# Fitting a minibinder to a DUF411 protein

A methionine in a loop of the target, a bacterial DUF411 domain-containing protein, meets the first and second helices of a 73-residue minibinder. Which side chains suit it and its surroundings?

Target sequence: MTIYKNPSCGCCTKWAERLHKQGFDTEVRPVNNLEQIKRQVGVPSKLAACHTAEVGGYFVEGHVPAADIKRLLKEKPDNAGLTTPGMPVGSPGMEVPDHAPQPYKVYAIDHQGNAQVFASH

Starting binder: YSEEYRQLFDDARDEIEYMLEYSEPGRDEYKSARNFMRILVEVMERDGYLSEEMLESFEEMYEKLEEAIEENQ

Predicted starting complex, target first:
Amino acid sequence: MTIYKNPSCGCCTKWAERLHKQGFDTEVRPVNNLEQIKRQVGVPSKLAACHTAEVGGYFVEGHVPAADIKRLLKEKPDNAGLTTPGMPVGSPGMEVPDHAPQPYKVYAIDHQGNAQVFASH
Amino acid sequence: YSEEYRQLFDDARDEIEYMLEYSEPGRDEYKSARNFMRILVEVMERDGYLSEEMLESFEEMYEKLEEAIEENQ
Repeated sequence: MTIYKNPSCGCCTKWAERLHKQGFDTEVRPVNNLEQIKRQVGVPSKLAACHTAEVGGYFVEGHVPAADIKRLLKEKPDNAGLTTPGMPVGSPGMEVPDHAPQPYKVYAIDHQGNAQVFASH
Repeated sequence: YSEEYRQLFDDARDEIEYMLEYSEPGRDEYKSARNFMRILVEVMERDGYLSEEMLESFEEMYEKLEEAIEENQ
């Protein structure tokens, strides 16, 4: 799994650590052309996060749980990738100490940029 | 928790700055970020880890997020 980020941004560090603990071989790659990479892998502009990952021919955008990525790679659906919109409290990398996680959804994005619920947390 | 709170604040600030400057997501994403920062700052203030510098940074971000939410109705 390759994780692309802006060179000065630390926003994906905890997320990458969570994925690594769940068995992903994560490579973090600082790049100066993150917006171009997002377009090339098919991330819709409205869903763009501070980092973009690529795994198994899919994009993974935002704070997506490892279990959802594993299910994606097992099922191999005909879509472009997954996204967790925003910064949900309790999503991977957004865990607030001494605060309960809040519900959020992970979406599958098709090749036209349309979203469907992939998982609920 | 001191170092963990500090790193989480810095990571969230970086993500919010990206939203405001580059990605321009929808209203719901801005609301999600506003909710995260409000909760984090409340917990940090309660536990005594919120510096004056962090509070000033939070207030600036929060105002910008509220403007973005209003503009994306």

That methionine is Met87. Every substitution below is made in the binder, on the best version so far, called the working design. However plausible they look, all structures and outcomes here are computed, not measured.

## Design 1

Problem: Suppose arginines stand in place of Ala12 and Ala33. Is this a poorer binder?

Solution: Yes, a far poorer one is predicted. Both helical alanines only graze target Met87. Arg12 gains a hydrogen bond to the target's Gly86 backbone, but binder Glu15 loses its bond to target His63, and binder Ile16 leaves Met87. The long side chains probably crowd the site.

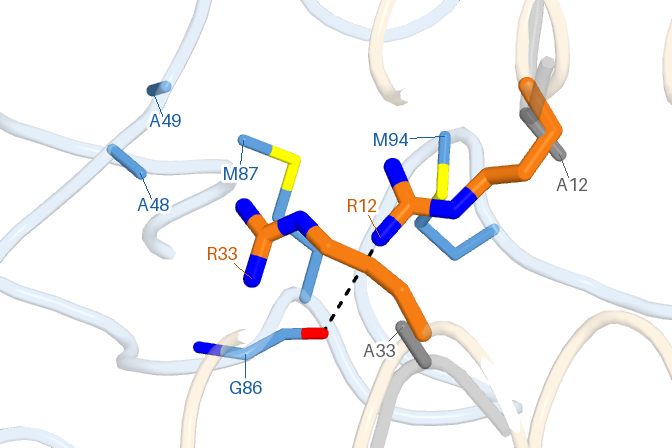
Arginines (orange) in place of Ala12 and Ala33 (gray), with target Gly86, Met87 and Met94 (blue). The close-ups each come from a single predicted structure, whose polar contacts are dashed; the description keeps to bonds found in a majority of the models.

## Design 2

Problem: What are leucine in place of Pro25 and isoleucine in place of Glu29 likely to do to binding?

Solution: Enhance it, the prediction says, and this becomes the working design. In the binder's loop, Pro25 only brushes target Lys46, whereas Leu25 rests on target Ala48, and neighbouring Gly26 gains a backbone hydrogen bond with Lys46. On helix 2, Ile29 covers target Pro85 and Gly86 as glutamate does, but may suit that uncharged surface better.

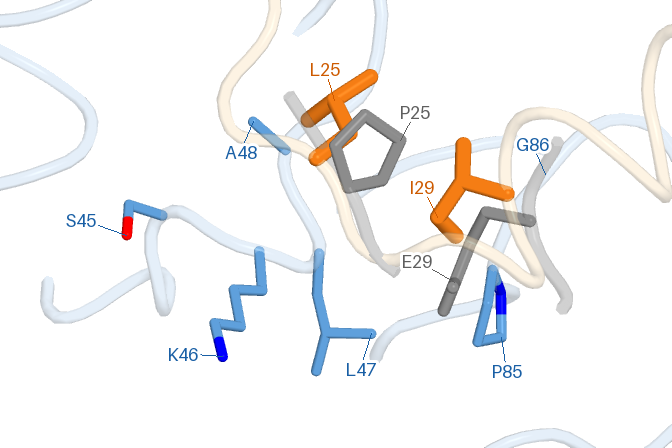
Leucine in place of Pro25 and isoleucine in place of Glu29, with target Lys46, Ala48, Pro85 and Gly86.

## Design 3

Problem: In which direction do histidine in place of Gln7 and glutamate in place of Asp14 push binding?

Solution: Steeply downward, as modelled. On helix 1, Gln7 skims target Lys14 and Asp14 hydrogen-bonds to the target's Gly10 backbone. The variant cannot be placed reliably, so its contacts offer no explanation.

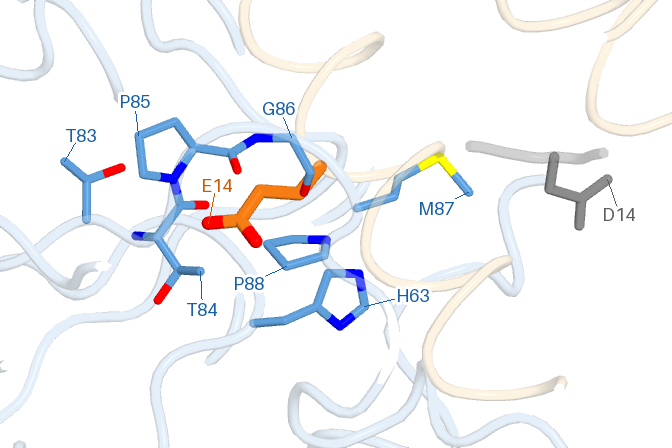
Glutamate in place of Asp14, laid onto the working design's pose, with target His63, Pro85 and Met87.

## Design 4

Problem: What do arginine in place of Glu4 and methionine in place of Phe36 do to binding?

Solution: They greatly weaken predicted binding. Glu4 lies against target Pro97, while Phe36, on helix 2, nestles among target Met87, Val89, Met94 and Val96. Taking the ring from this hydrophobic patch may be costly, but the new arrangement is uncertain.

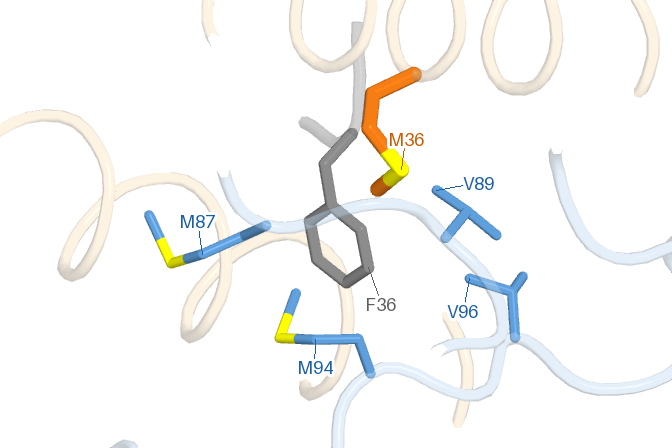
Methionine in place of Phe36, with target Met87, Val89, Met94 and Val96.

## Design 5

Problem: Suppose we have glutamate in place of Gln7 and valine in place of Ile16. Does the binder become poorer?

Solution: Yes, much poorer by prediction. Gln7 hardly reaches target Lys14, whereas Ile16 presses on target Met87. The shorter valine might loosen that packing, though there is no trustworthy pose to check.

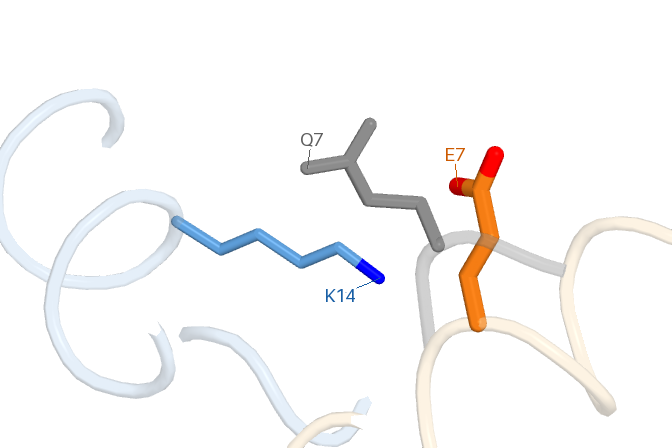
Glutamate in place of Gln7, with target Lys14.

## Design 6

Problem: What are glutamine in place of Ile16 and serine in place of Tyr18 likely to do to binding?

Solution: They are expected to diminish it sharply. Tyr18, on helix 1, lies against target Ala49 and Cys50 and hydrogen-bonds to target Glu35 and the Ala49 backbone. Serine trades all this for a bond to target Asn6. Gln16 still meets target Met87, so the missing ring seems the likelier cause.

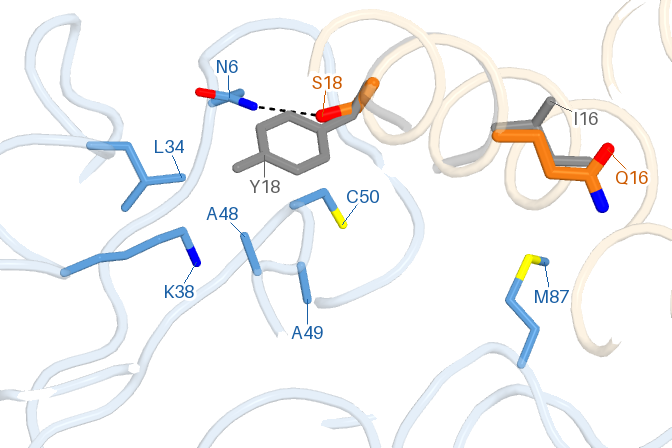
Glutamine in place of Ile16 and serine in place of Tyr18, with target Asn6, Ala49, Cys50 and Met87.

## Design 7

Problem: In which direction do tryptophan in place of Tyr5 and leucine in place of Phe36 push binding?

Solution: Far downward, by computation. Trp5 keeps target Pro97 and adds Val96, but Leu36 no longer reaches Val96, and binder Glu15 stops packing against target His63. Leucine may be too small for the hydrophobic patch, although tryptophan could share the blame.

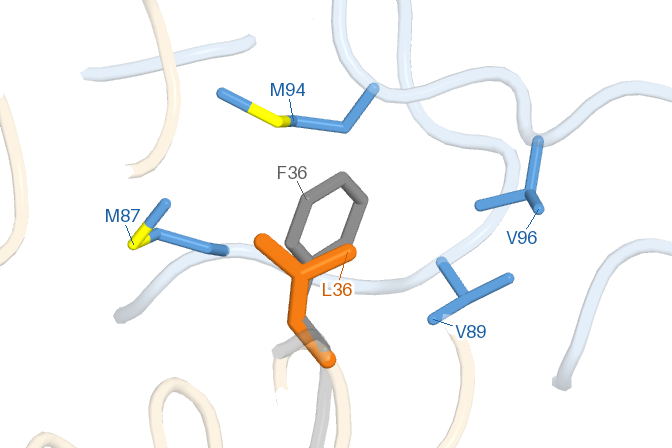
Leucine in place of Phe36, with target Met87, Val89, Met94 and Val96.

## Design 8

Problem: What do leucine in place of Tyr18 and serine in place of Ile29 do to binding?

Solution: They weaken modelled binding. Leu18 touches target Asn6, Cys9 and Cys50, but has no hydroxyl and loses tyrosine's hydrogen bonds. Ser29 only skims target Pro85 and Gly86, which isoleucine covers. Either loss could matter.

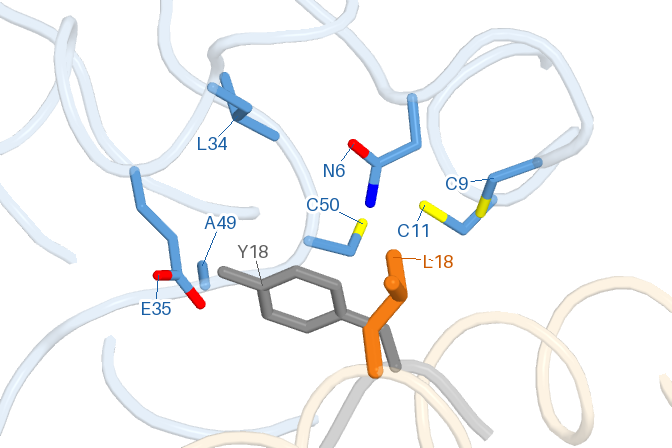
Leucine in place of Tyr18, with target Asn6, Cys9, Glu35 and Cys50.

## Design 9

Problem: Suppose aspartate stands in place of Glu4 and valine in place of Tyr5. Is the binder poorer?

Solution: Yes, it is predicted to be. Both original residues, early in helix 1, lean on target Pro97. Their shorter replacements largely fall away from it, and binder Leu8 loses target Met94 and Val96. Reach appears to matter here.

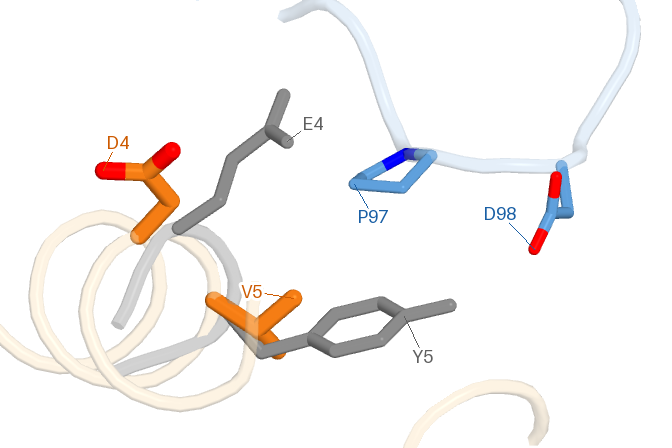
Aspartate in place of Glu4 and valine in place of Tyr5, with target Pro97 and Asp98.

## Design 10

Problem: What are lysine in place of Tyr22 and aspartate in place of Glu24 likely to do to binding?

Solution: They are expected to enhance it, and both enter the working design. At the end of helix 1, Tyr22 merely rests against target Glu35, whereas Lys22 forms a salt bridge with it. Loop residue 24 stays at the fringe of target Ser45 and Lys46, so the charge pairing is the more plausible cause.

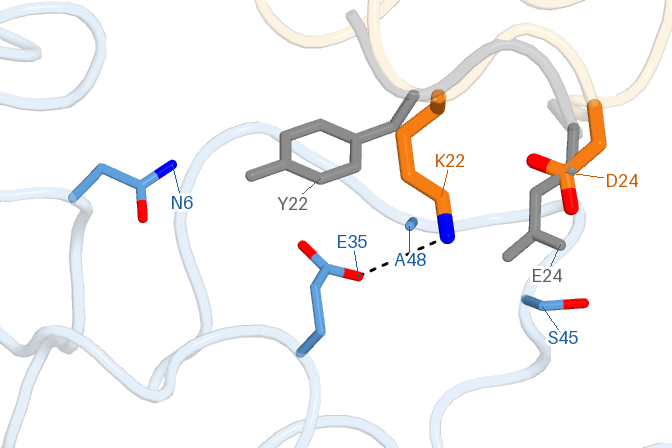
Lysine in place of Tyr22 and aspartate in place of Glu24, with target Glu35 and Ser45.

## Design 11

Problem: In which direction do methionine in place of Leu8 and serine in place of Lys22 push binding?

Solution: Strongly downward, as predicted. Leu8 sits against target Lys14 and Val96, and Lys22 pairs with target Glu35. Uncharged serine cannot keep that salt bridge, but without a dependable pose the cause stays open.

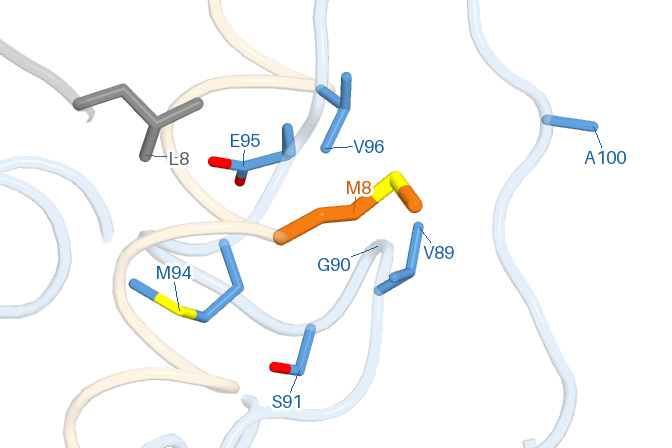
Methionine in place of Leu8, laid onto the working design's pose, with target Val89, Met94 and Val96.

## Design 12

Problem: What do leucine in place of Glu4 and arginine in place of Glu15 do to binding?

Solution: They severely weaken computed binding. Leu4 retains the contact with target Pro97. Arg15, midway along helix 1, still touches target Cys11, Cys50 and Met87, but gives up glutamate's hydrogen bond to target His63 for one to the Gly86 backbone. The histidine probably prefers an acceptor such as carboxylate.

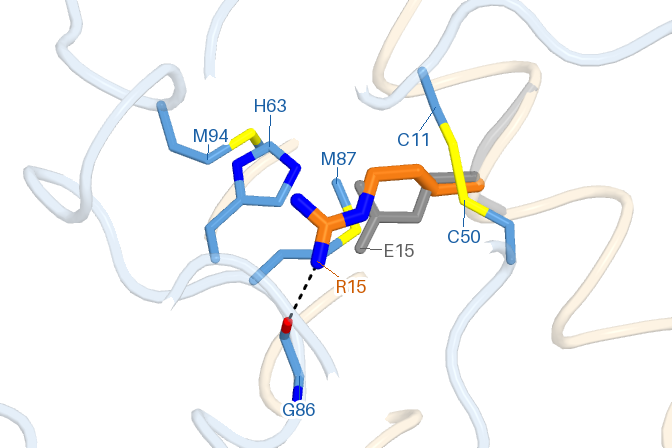
Arginine in place of Glu15, with target Cys11, Cys50, His63 and Gly86.

## Design 13

Problem: Suppose we have threonine in place of Ser32 and alanine in place of Val43. Does the binder become poorer?

Solution: No, it is predicted to be about as good, and the working design stays unchanged. On helix 2, Thr32 preserves serine's hydroxyl and the hydrogen bond to the target's Met87 backbone. Ala43 gives up valine's packing against target Val96 and His99, which may therefore be dispensable.

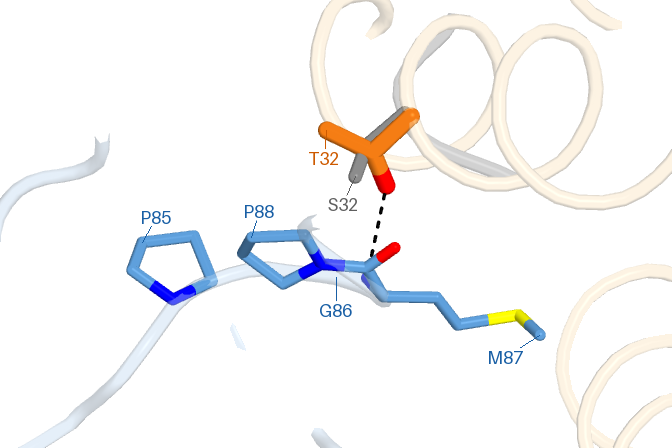
Threonine in place of Ser32, with target Gly86 and Met87.

## Design 14

Problem: What are phenylalanine in place of Tyr5 and alanine in place of Gly26 likely to do to binding?

Solution: Enhance it, by prediction, so both join the working design. Phe5 keeps a ring on target Pro97, Ala26 keeps the backbone bond with target Lys46, and binder Arg46 gains a hydrogen bond to the target's Asp98 backbone. Alanine might stiffen the loop, but such similar contacts explain little.

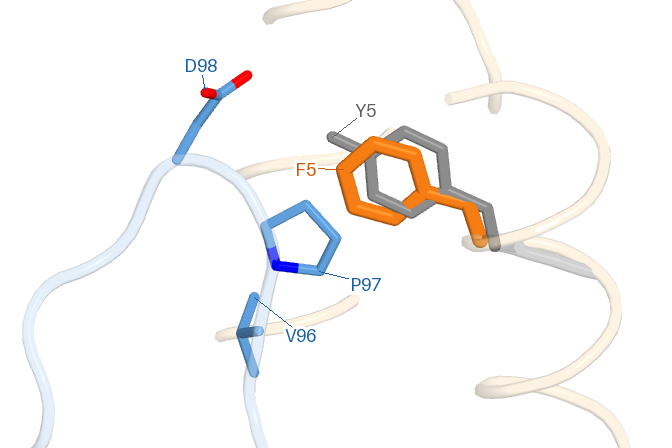
Phenylalanine in place of Tyr5, with target Val96, Pro97 and Asp98.

## Design 15

Problem: In which direction do isoleucine in place of Tyr18 and glutamate in place of Asp24 push binding?

Solution: Sharply downward, as modelled. Ile18 touches target Cys9 and Cys50 but forfeits the hydrogen bonds to target Glu35 and Ala49. Residue 24 remains peripheral, which suggests that hydrophobicity alone is not enough at position 18.

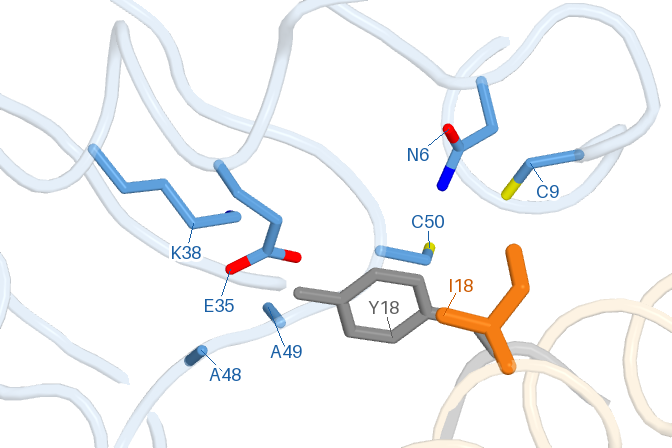
Isoleucine in place of Tyr18, with target Cys9, Glu35, Ala49 and Cys50.

## Design 16

Problem: What do isoleucine in place of Leu8 and leucine in place of Tyr18 do to binding?

Solution: They greatly weaken predicted binding. Leu18 again meets target Cys9 and Cys50 without tyrosine's hydrogen bonds. Residue 8 shifts from target Met94 and Val96 to Pro97, perhaps because isoleucine branches closer to the backbone. Both changes may contribute.

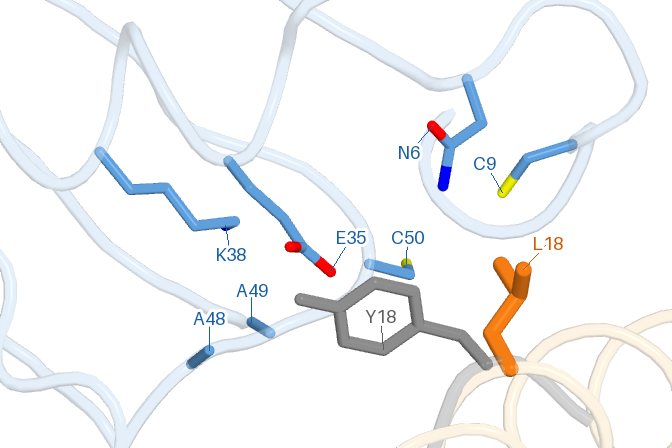
Leucine in place of Tyr18, with target Cys9, Glu35, Ala49 and Cys50.

## Design 17

Problem: Suppose serine stands in place of Asp24 and tryptophan in place of Phe36. Is this a poorer binder?

Solution: Yes, a poorer one is expected. Residue 24 still only grazes target Lys46. Trp36 keeps phenylalanine's partners and adds a hydrogen bond to the target's Met94 backbone, but binder Leu8 loses target Met94 and Val96. The larger ring may displace its neighbour.

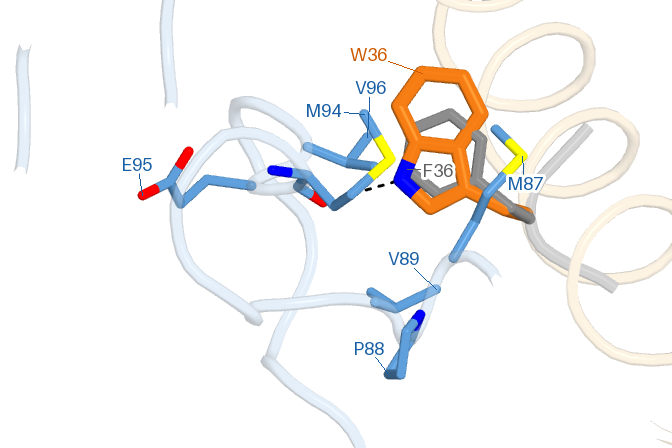
Tryptophan in place of Phe36, with target Met87, Val89, Met94 and Val96.

## Design 18

Problem: What are phenylalanine in place of Asn35 and asparagine in place of Phe36 likely to do to binding?

Solution: Diminish it greatly, the prediction says. Phe35 touches target Gln102 but loses asparagine's hydrogen bond to it. Asn36 bonds to the target backbone at Gly86 and Val89 while abandoning Met94 and Val96. These polar contacts apparently cannot repay the losses.

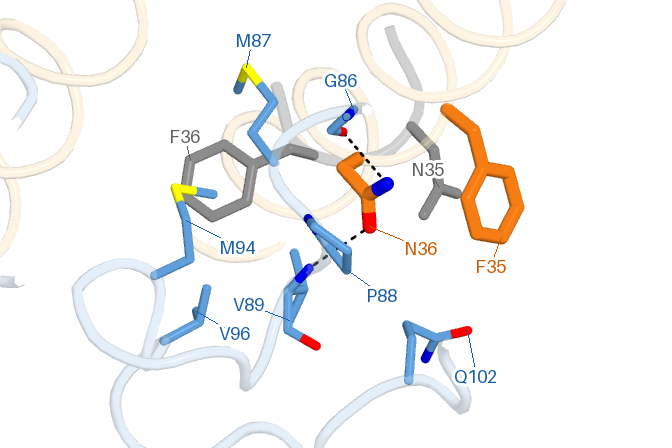
Phenylalanine in place of Asn35 and asparagine in place of Phe36, with target Val89, Met94, Val96 and Gln102.

## What the target wants

Design 14 is the best overall and is predicted to bind far better than the start. It carries Phe5, Lys22, Asp24, Leu25, Ala26 and Ile29.

Final binder: YSEEFRQLFDDARDEIEYMLEKSDLARDIYKSARNFMRILVEVMERDGYLSEEMLESFEEMYEKLEEAIEENQ

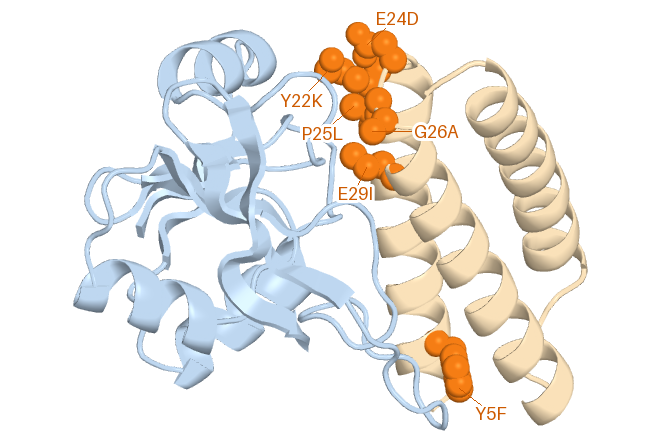
The final complex, with the target pale blue, the binder pale orange and side chains that differ from the start as orange spheres.

Because the substitutions come in pairs, each position's role is an inference. At the core, the predictions favor binder Phe36 on the target's Met87, Val89, Met94 and Val96, supported by binder Leu8 and Ile16. They also favor an acceptor, Glu15, facing target His63, and Tyr18, which combines a ring against target Ala49 and Cys50 with a hydroxyl for target Glu35.

Around that core, they favor an aromatic ring at binder position 5 for target Pro97, a positive charge at 22 for target Glu35, and nonpolar side chains at 25 and 29 for target Ala48 and Pro85. Serine or threonine serves at 32, and position 43 seems to tolerate trimming.

The predictions argue against arginines at 12 and 33 together, reversing the charge at 15, shortening 4 and 5 together, or giving up Tyr18. At position 36, every alternative tried, whether smaller, larger, more flexible or polar, belongs to a design predicted to bind less well.